The target is a galectin from the scallop Mizuhopecten yessoensis: MPIPGDMTAGRIVTISGTPRTGCKRFTINLECVKTAIKDIAFHIDVRMQRLGHSHQVIRNSCIRGRWGDEEKHVPYFPFQANASFDITILSEHDMFKVAVNNQHFTEFYHRMLKLDRINVINISGDVQLTKISFQ

The starting nanobody, numbered sequentially along its chain, is: QVQLQESGGGLVQAGGSLRLSCAASGTSLRDYIPGWYRQAPGKEREFVATINAEGDTLYADSVKGRFTISRDNAKNTVYLQMNSLKPEDTAVYYCAVRPPSSSRLRYWGQGTQVTVSS

Structure prediction before any mutation:
Amino acid sequence: MPIPGDMTAGRIVTISGTPRTGCKRFTINLECVKTAIKDIAFHIDVRMQRLGHSHQVIRNSCIRGRWGDEEKHVPYFPFQANASFDITILSEHDMFKVAVNNQHFTEFYHRMLKLDRINVINISGDVQLTKISFQ
Amino acid sequence: QVQLQESGGGLVQAGGSLRLSCAASGTSLRDYIPGWYRQAPGKEREFVATINAEGDTLYADSVKGRFTISRDNAKNTVYLQMNSLKPEDTAVYYCAVRPPSSSRLRYWGQGTQVTVSS
Repeated sequence: MPIPGDMTAGRIVTISGTPRTGCKRFTINLECVKTAIKDIAFHIDVRMQRLGHSHQVIRNSCIRGRWGDEEKHVPYFPFQANASFDITILSEHDMFKVAVNNQHFTEFYHRMLKLDRINVINISGDVQLTKISFQ
Repeated sequence: QVQLQESGGGLVQAGGSLRLSCAASGTSLRDYIPGWYRQAPGKEREFVATINAEGDTLYADSVKGRFTISRDNAKNTVYLQMNSLKPEDTAVYYCAVRPPSSSRLRYWGQGTQVTVSS
């Protein structure tokens, strides 16, 4: 899905949805998509509970086919199957700030510095989307 | 051990210019994304500028058009050219670096004071 006006500083994307019953995983990618070349500037990988593992929200990037360092620390886990959520991603000059349900969640310093190339949002996994909005 | 040393701060009249330097030792700045940050008395630290190995730059809105970040790989040094300085630019300026694959700032310098008088 195209991002109108790209992810330059001051831009906001809000994603509203609900993880379905039995959801194990969903992902949100902010991508740089040109003709045949795709980079993932900001990857958010929400992993619901697994046997032997707690819930995780893993952040990363994939630039020129190379994944960066995973960032796993979260202050809390805000997602629950069958409970609606609002994820807000604010692009600031040096980072993305992420809020969930209007509460600050995490920060991600830009690894892709050409913010005007971040032009696609891609959401995958076992989630029902109700709204994607851009400001 | 990586060490960052800022220099070039001082007292300058409004409208003047200063050039800050951040010299790195213990590593090559090619392996890092350096940036400049500043903190005025009683305020939180704020982002000023950053530059990657490809020469891409980002600036805070408050400095865009007046400040220029650059790097000299031969001297292992990052610069901040500050033009058209305003009293609001008064702060301690810090150099910090992070690996390009990480969003966590790894090393910080000790800071250099910039004071802009009217």

All structures here are computed, so every effect on binding is a prediction rather than a measurement.

## Positions 58, 59 and 102

What do L58W and Y59A in CDR2 do alongside S102E in CDR3? The starting nanobody has no reliable placement on the target, so its contacts are unknown. The combination is predicted to be deleterious. Its placement is also uncertain, leaving no structural explanation.

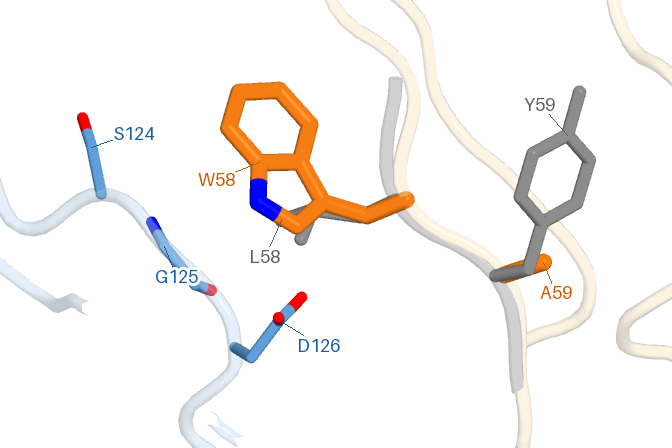
L58W and Y59A near target Ser124, Gly125 and Asp126, with the old binder overlaid on the new pose (old side chains gray, new orange, target blue). In every panel, a dashed line is a polar contact in that particular model; only those that persist from model to model count as bonds in the text.

## Position 102

What about S102A alone, with the contacts of Ser102 still unknown? This change is predicted to strengthen binding, and the design becomes the incumbent. Ala102 only grazes target Glu71, which does little to explain the gain.

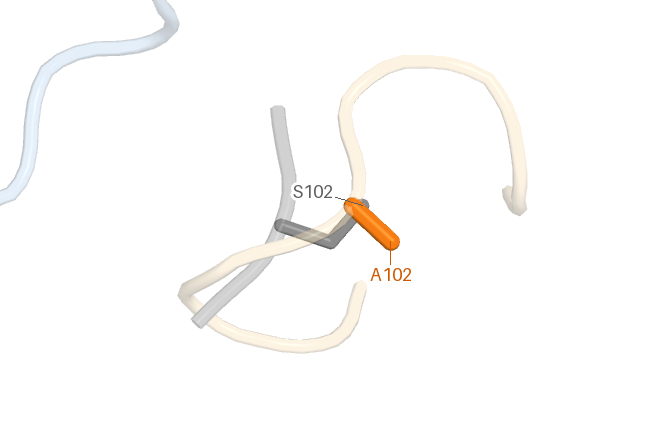
S102A, with the old binder overlaid on the new pose.

## Positions 58 and 106

How does L58I fare with R106F in CDR3? Leu58 rests against target Leu115, and Arg106 against target Tyr109. The pair is predicted to be beneficial and is carried forward. Ile58 meets target His93 and Leu113 as well as Leu115, while Phe106 stays against Tyr109. Broader hydrophobic contact and an aromatic pairing could each contribute.

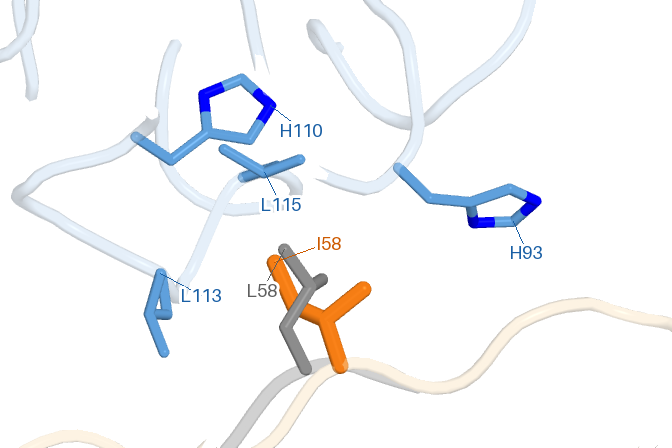
L58I beside target His93, His110, Leu113 and Leu115.

## Positions 56 and 58

What follows from D56R and I58F in CDR2? Asp56 lies against target Leu113 and Lys114, forming a salt bridge with the lysine, and Ile58 touches target His93, Leu113 and Leu115. Binding is predicted to weaken sharply. The model no longer places the binder reliably. Arginine may repel Lys114, or phenylalanine may crowd the leucines.

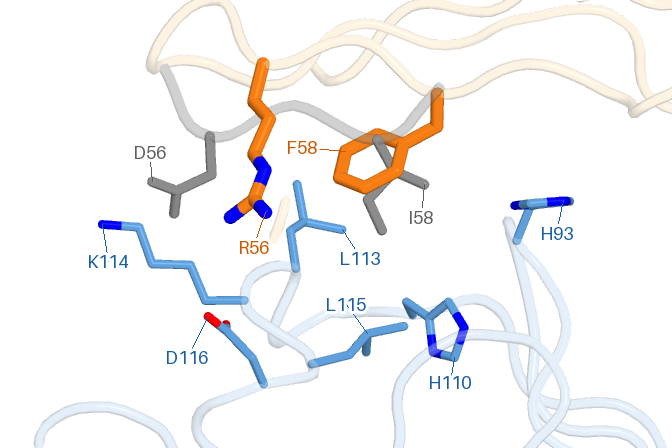
D56R and I58F among target His93, His110, Leu113, Lys114, Leu115 and Asp116.

## Position 33

What does I33E do in CDR1, where Ile33 brushes target His110 and Arg111? It is predicted to be strongly deleterious. No dependable pose remains. Despite the nearby arginine, a carboxylate may be costly in a spot sheltered from water.

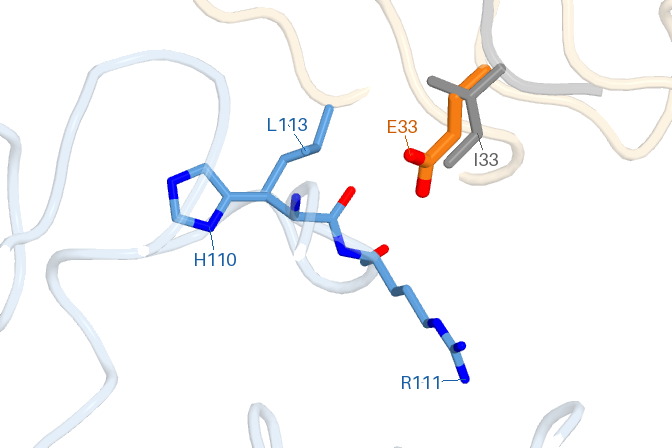
I33E overlaid on the earlier pose, near target His110, Arg111 and Leu113.

## Positions 56 and 106

How do D56F and F106L compare with the incumbent? Asp56 touches target Leu113 and pairs with Lys114, while Phe106 leans on target Tyr109. The design is predicted to weaken binding greatly. Phe56 keeps both neighbors but cannot form the salt bridge, and Leu106 has no lasting contact. Binder Ile58 also leaves target Leu115, and binder Ser101 leaves target Gly68. Either change could be responsible.

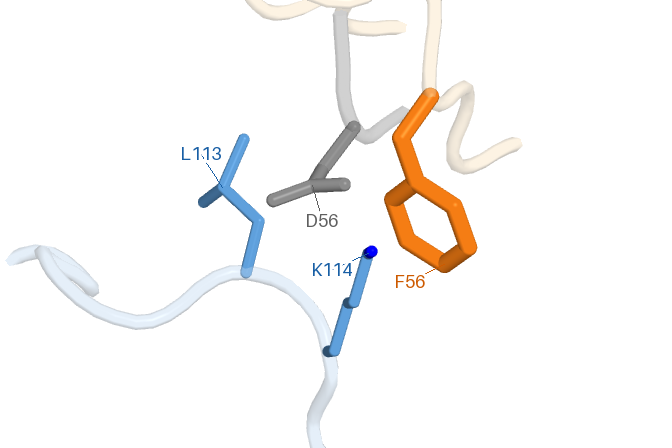
D56F beside target Leu113 and Lys114.

## Position 100

What happens with P100A in CDR3, where Pro100 only skims target Arg111? The change is predicted to be strongly beneficial, giving a new incumbent. Ala100 touches just as lightly, but binder Ile33 now settles against Arg111, while binder Ser101 loses its packing with target Gly68 and Asp69. Removing proline's backbone constraint may let the loop sit better.

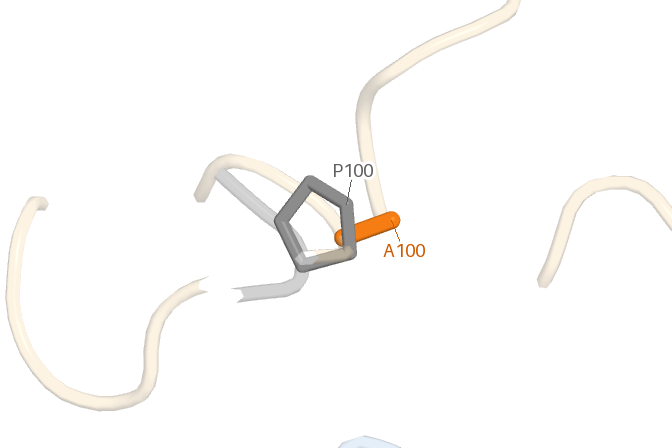
Close-up of P100A, with no target residue near enough to show.

## Position 103

What is the effect of S103G in CDR3? Ser103 nestles against target Phe108 and Tyr109 and hydrogen-bonds to Glu71, Arg111 and the backbone of Tyr109. The change is predicted to weaken binding. Gly103 only brushes Glu71, Tyr109 and Arg111. Losing the hydroxyl and loosening the backbone probably undo the network together.

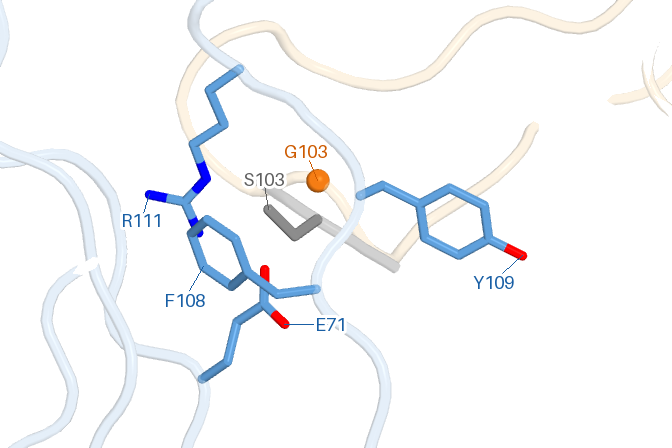
S103G among target Glu71, Phe108, Tyr109 and Arg111.

## Positions 34, 104 and 105

How does P34L in CDR1 combine with R104Y and L105K in CDR3? Pro34 and Leu105 have no consistent target contact, while Arg104 forms a salt bridge with target Glu71. The set is predicted to strengthen binding and joins the incumbent.

Tyr104 lies against Glu71 without the salt bridge, Lys105 grazes target Asp69, and Leu34 still has no steady partner. Binder Tyr37 gains packing with target Asp94, and binder Ser103 with target Arg111, though its backbone bond to Glu71 disappears. A better overall fit may outweigh the losses, but no single change can be credited.

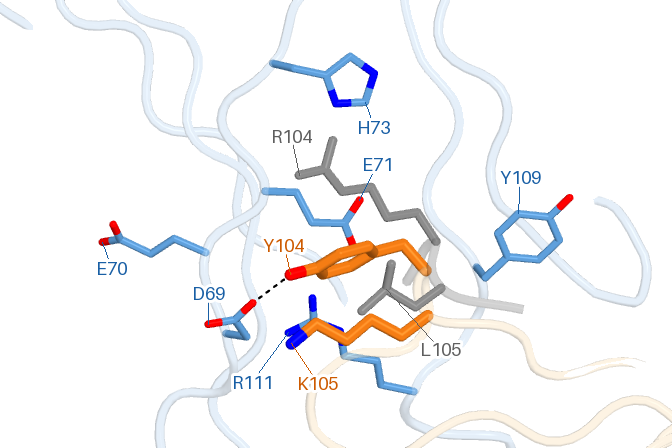
R104Y and L105K near target Asp69, Glu70, Glu71, His73, Tyr109 and Arg111.

## Positions 59, 102 and 104

What comes of Y59T, A102Y and Y104F? The backbone of Tyr59 hydrogen-bonds to target His93, Ala102 touches target Asp69, and Tyr104 touches target Glu71. Together they are predicted to be deleterious. Thr59 loses that bond, Tyr102 spans Asp69 and Glu71, and Phe104 stays on Glu71. Binder Ser103 trades target Arg111 for hydrogen bonds to Glu71, possibly an unfavorable exchange.

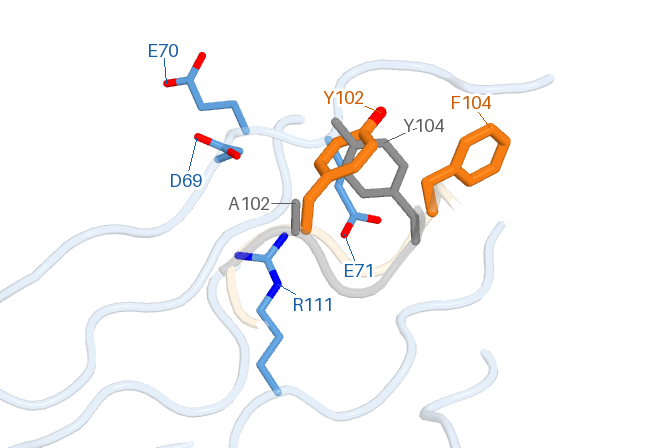
A102Y and Y104F near target Asp69, Glu70, Glu71 and Arg111.

## Position 59

What does Y59F do, given the backbone bond from Tyr59 to target His93? It is predicted to be neutral, so the incumbent stays. Phe59 retains only slight contact with His93, suggesting that neither the bond nor the hydroxyl contributes much.

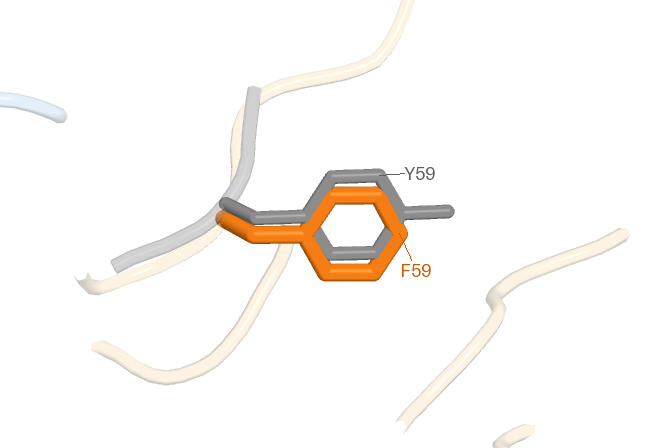
Close-up of Y59F, with no target residue near enough to show.

## Position 101

How does S101H fare in CDR3, where the backbone of Ser101 hydrogen-bonds to target Asp69 and Arg111? Predicted binding is essentially unchanged, and the incumbent remains. His101 preserves those bonds and adds contact with target Gly68. This position seems to work mainly through its backbone.

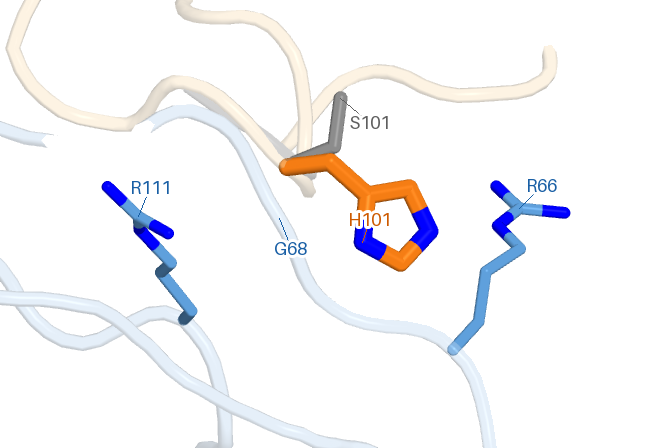
S101H near target Arg66, Gly68 and Arg111.

## Position 52

What about N52F in CDR2, where Asn52 sits against target Leu113? It is predicted to be highly deleterious. Phe52 reaches target His110, Arg111 and Met112 as well as Leu113, but binder Tyr37, Thr50 and Asp56 lose their packing with target Asp94, Leu113 and Lys114, respectively. The ring may wedge the surrounding surfaces apart.

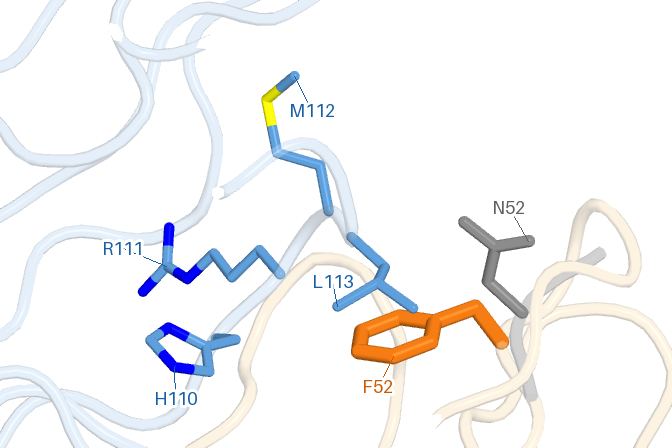
N52F against target His110, Arg111, Met112 and Leu113.

## Position 98

What results from R98G in CDR3, where Arg98 hydrogen-bonds to the backbone of target His110? The change is predicted to weaken binding severely. The binder's placement becomes uncertain. Glycine cannot supply that side-chain bond and may also loosen the base of the loop.

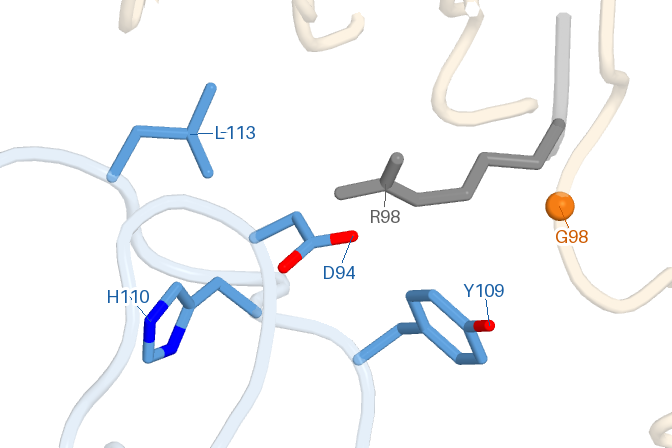
R98G near target Asp94, Tyr109, His110 and Leu113.

## Positions 52, 59 and 100

How do N52L, Y59F and A100I act together? Asn52 touches target Leu113, Tyr59 bonds to target His93, and Ala100 grazes target Arg111. A large weakening of binding is predicted.

Leu52 and Ile100 keep similar contacts, while Phe59 drops its bond. Binder Ile33 and Thr50 lose packing with target Arg111 and Leu113, respectively, and binder Glu54 loses its salt bridge to target Arg64. Since Y59F alone is predicted to be neutral, the hydrophobic replacements at 52 or 100 are likelier causes.

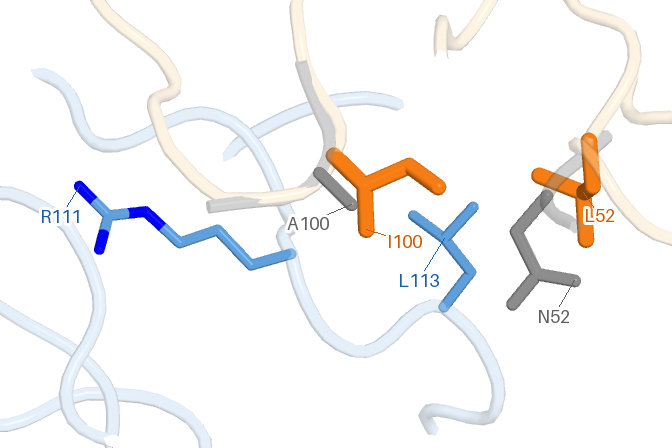
N52L and A100I near target Arg111 and Leu113.

## Positions 101, 103 and 104

What do S101I, S103N and Y104F do to CDR3? Ser101 bonds through its backbone to target Asp69 and Arg111, Ser103 bonds to target Tyr109 and Arg111, and Tyr104 lies on target Glu71. The design is predicted to be deleterious.

Ile101 keeps its bonds, and Asn103 holds Tyr109 but exchanges Arg111 for Glu71. Phe104 only brushes Asp69 and Glu71, and binder Tyr59 loses its bond to target His93. Losing the link from 103 to Arg111 may again matter, although Y104F is also present both times.

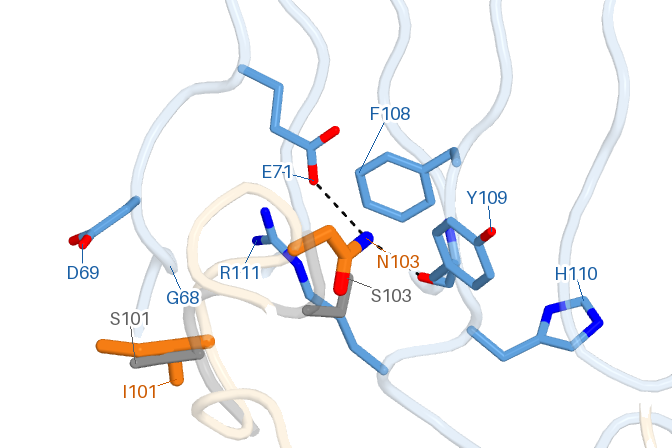
S101I and S103N near target Gly68, Asp69, Glu71, Phe108, Tyr109, His110 and Arg111.

## What the predictions favor

The best design carries P34L, L58I, P100A, S102A, R104Y, L105K and R106F. It has a confidently modeled interface and is predicted to bind far more strongly than the start.

Its sequence is: QVQLQESGGGLVQAGGSLRLSCAASGTSLRDYILGWYRQAPGKEREFVATINAEGDTIYADSVKGRFTISRDNAKNTVYLQMNSLKPEDTAVYYCAVRPASASYKFYWGQGTQVTVSS

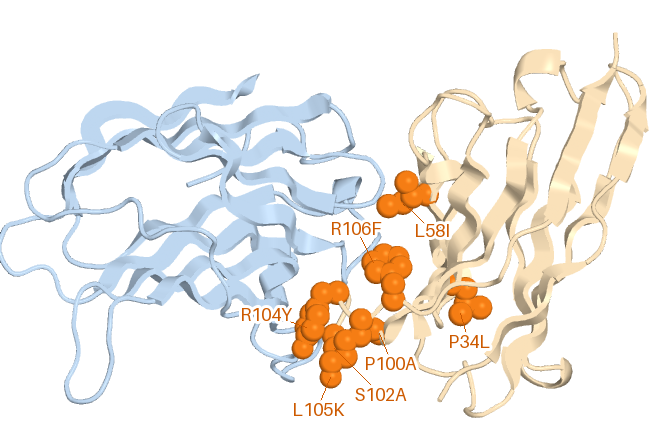
The final complex, with the target pale blue, the binder pale orange and changed side chains as orange spheres.

The predictions favor a binder that grips the target from Tyr109 to Leu115. In CDR3, they favor arginine at 98 to reach the His110 backbone, small alanines at 100 and 102, and serine at 103 bonding to Tyr109 and Arg111. Aromatic rings at 104 and 106 suit target Glu71 and Tyr109, while position 101 tolerates histidine with its backbone bonds intact. In CDR1, hydrophobic Ile33 suits the spot beside target Arg111.

CDR2 is favored with compact Thr50 and Asn52 against target Leu113, and Ile58 against target His93, Leu113 and Leu115. Acidic Glu54 and Asp56 complement target Arg64 and Lys114. Framework Tyr37, Phe47 and Asp61 complete the contact around target His93 and Asp94, though none is varied here.

The predictions argue against a negative charge at 33, a bulky ring at 52, proline at 100 and glycine at 98 or 103. On the evidence of combined changes only, they also discourage replacing the acid at 56.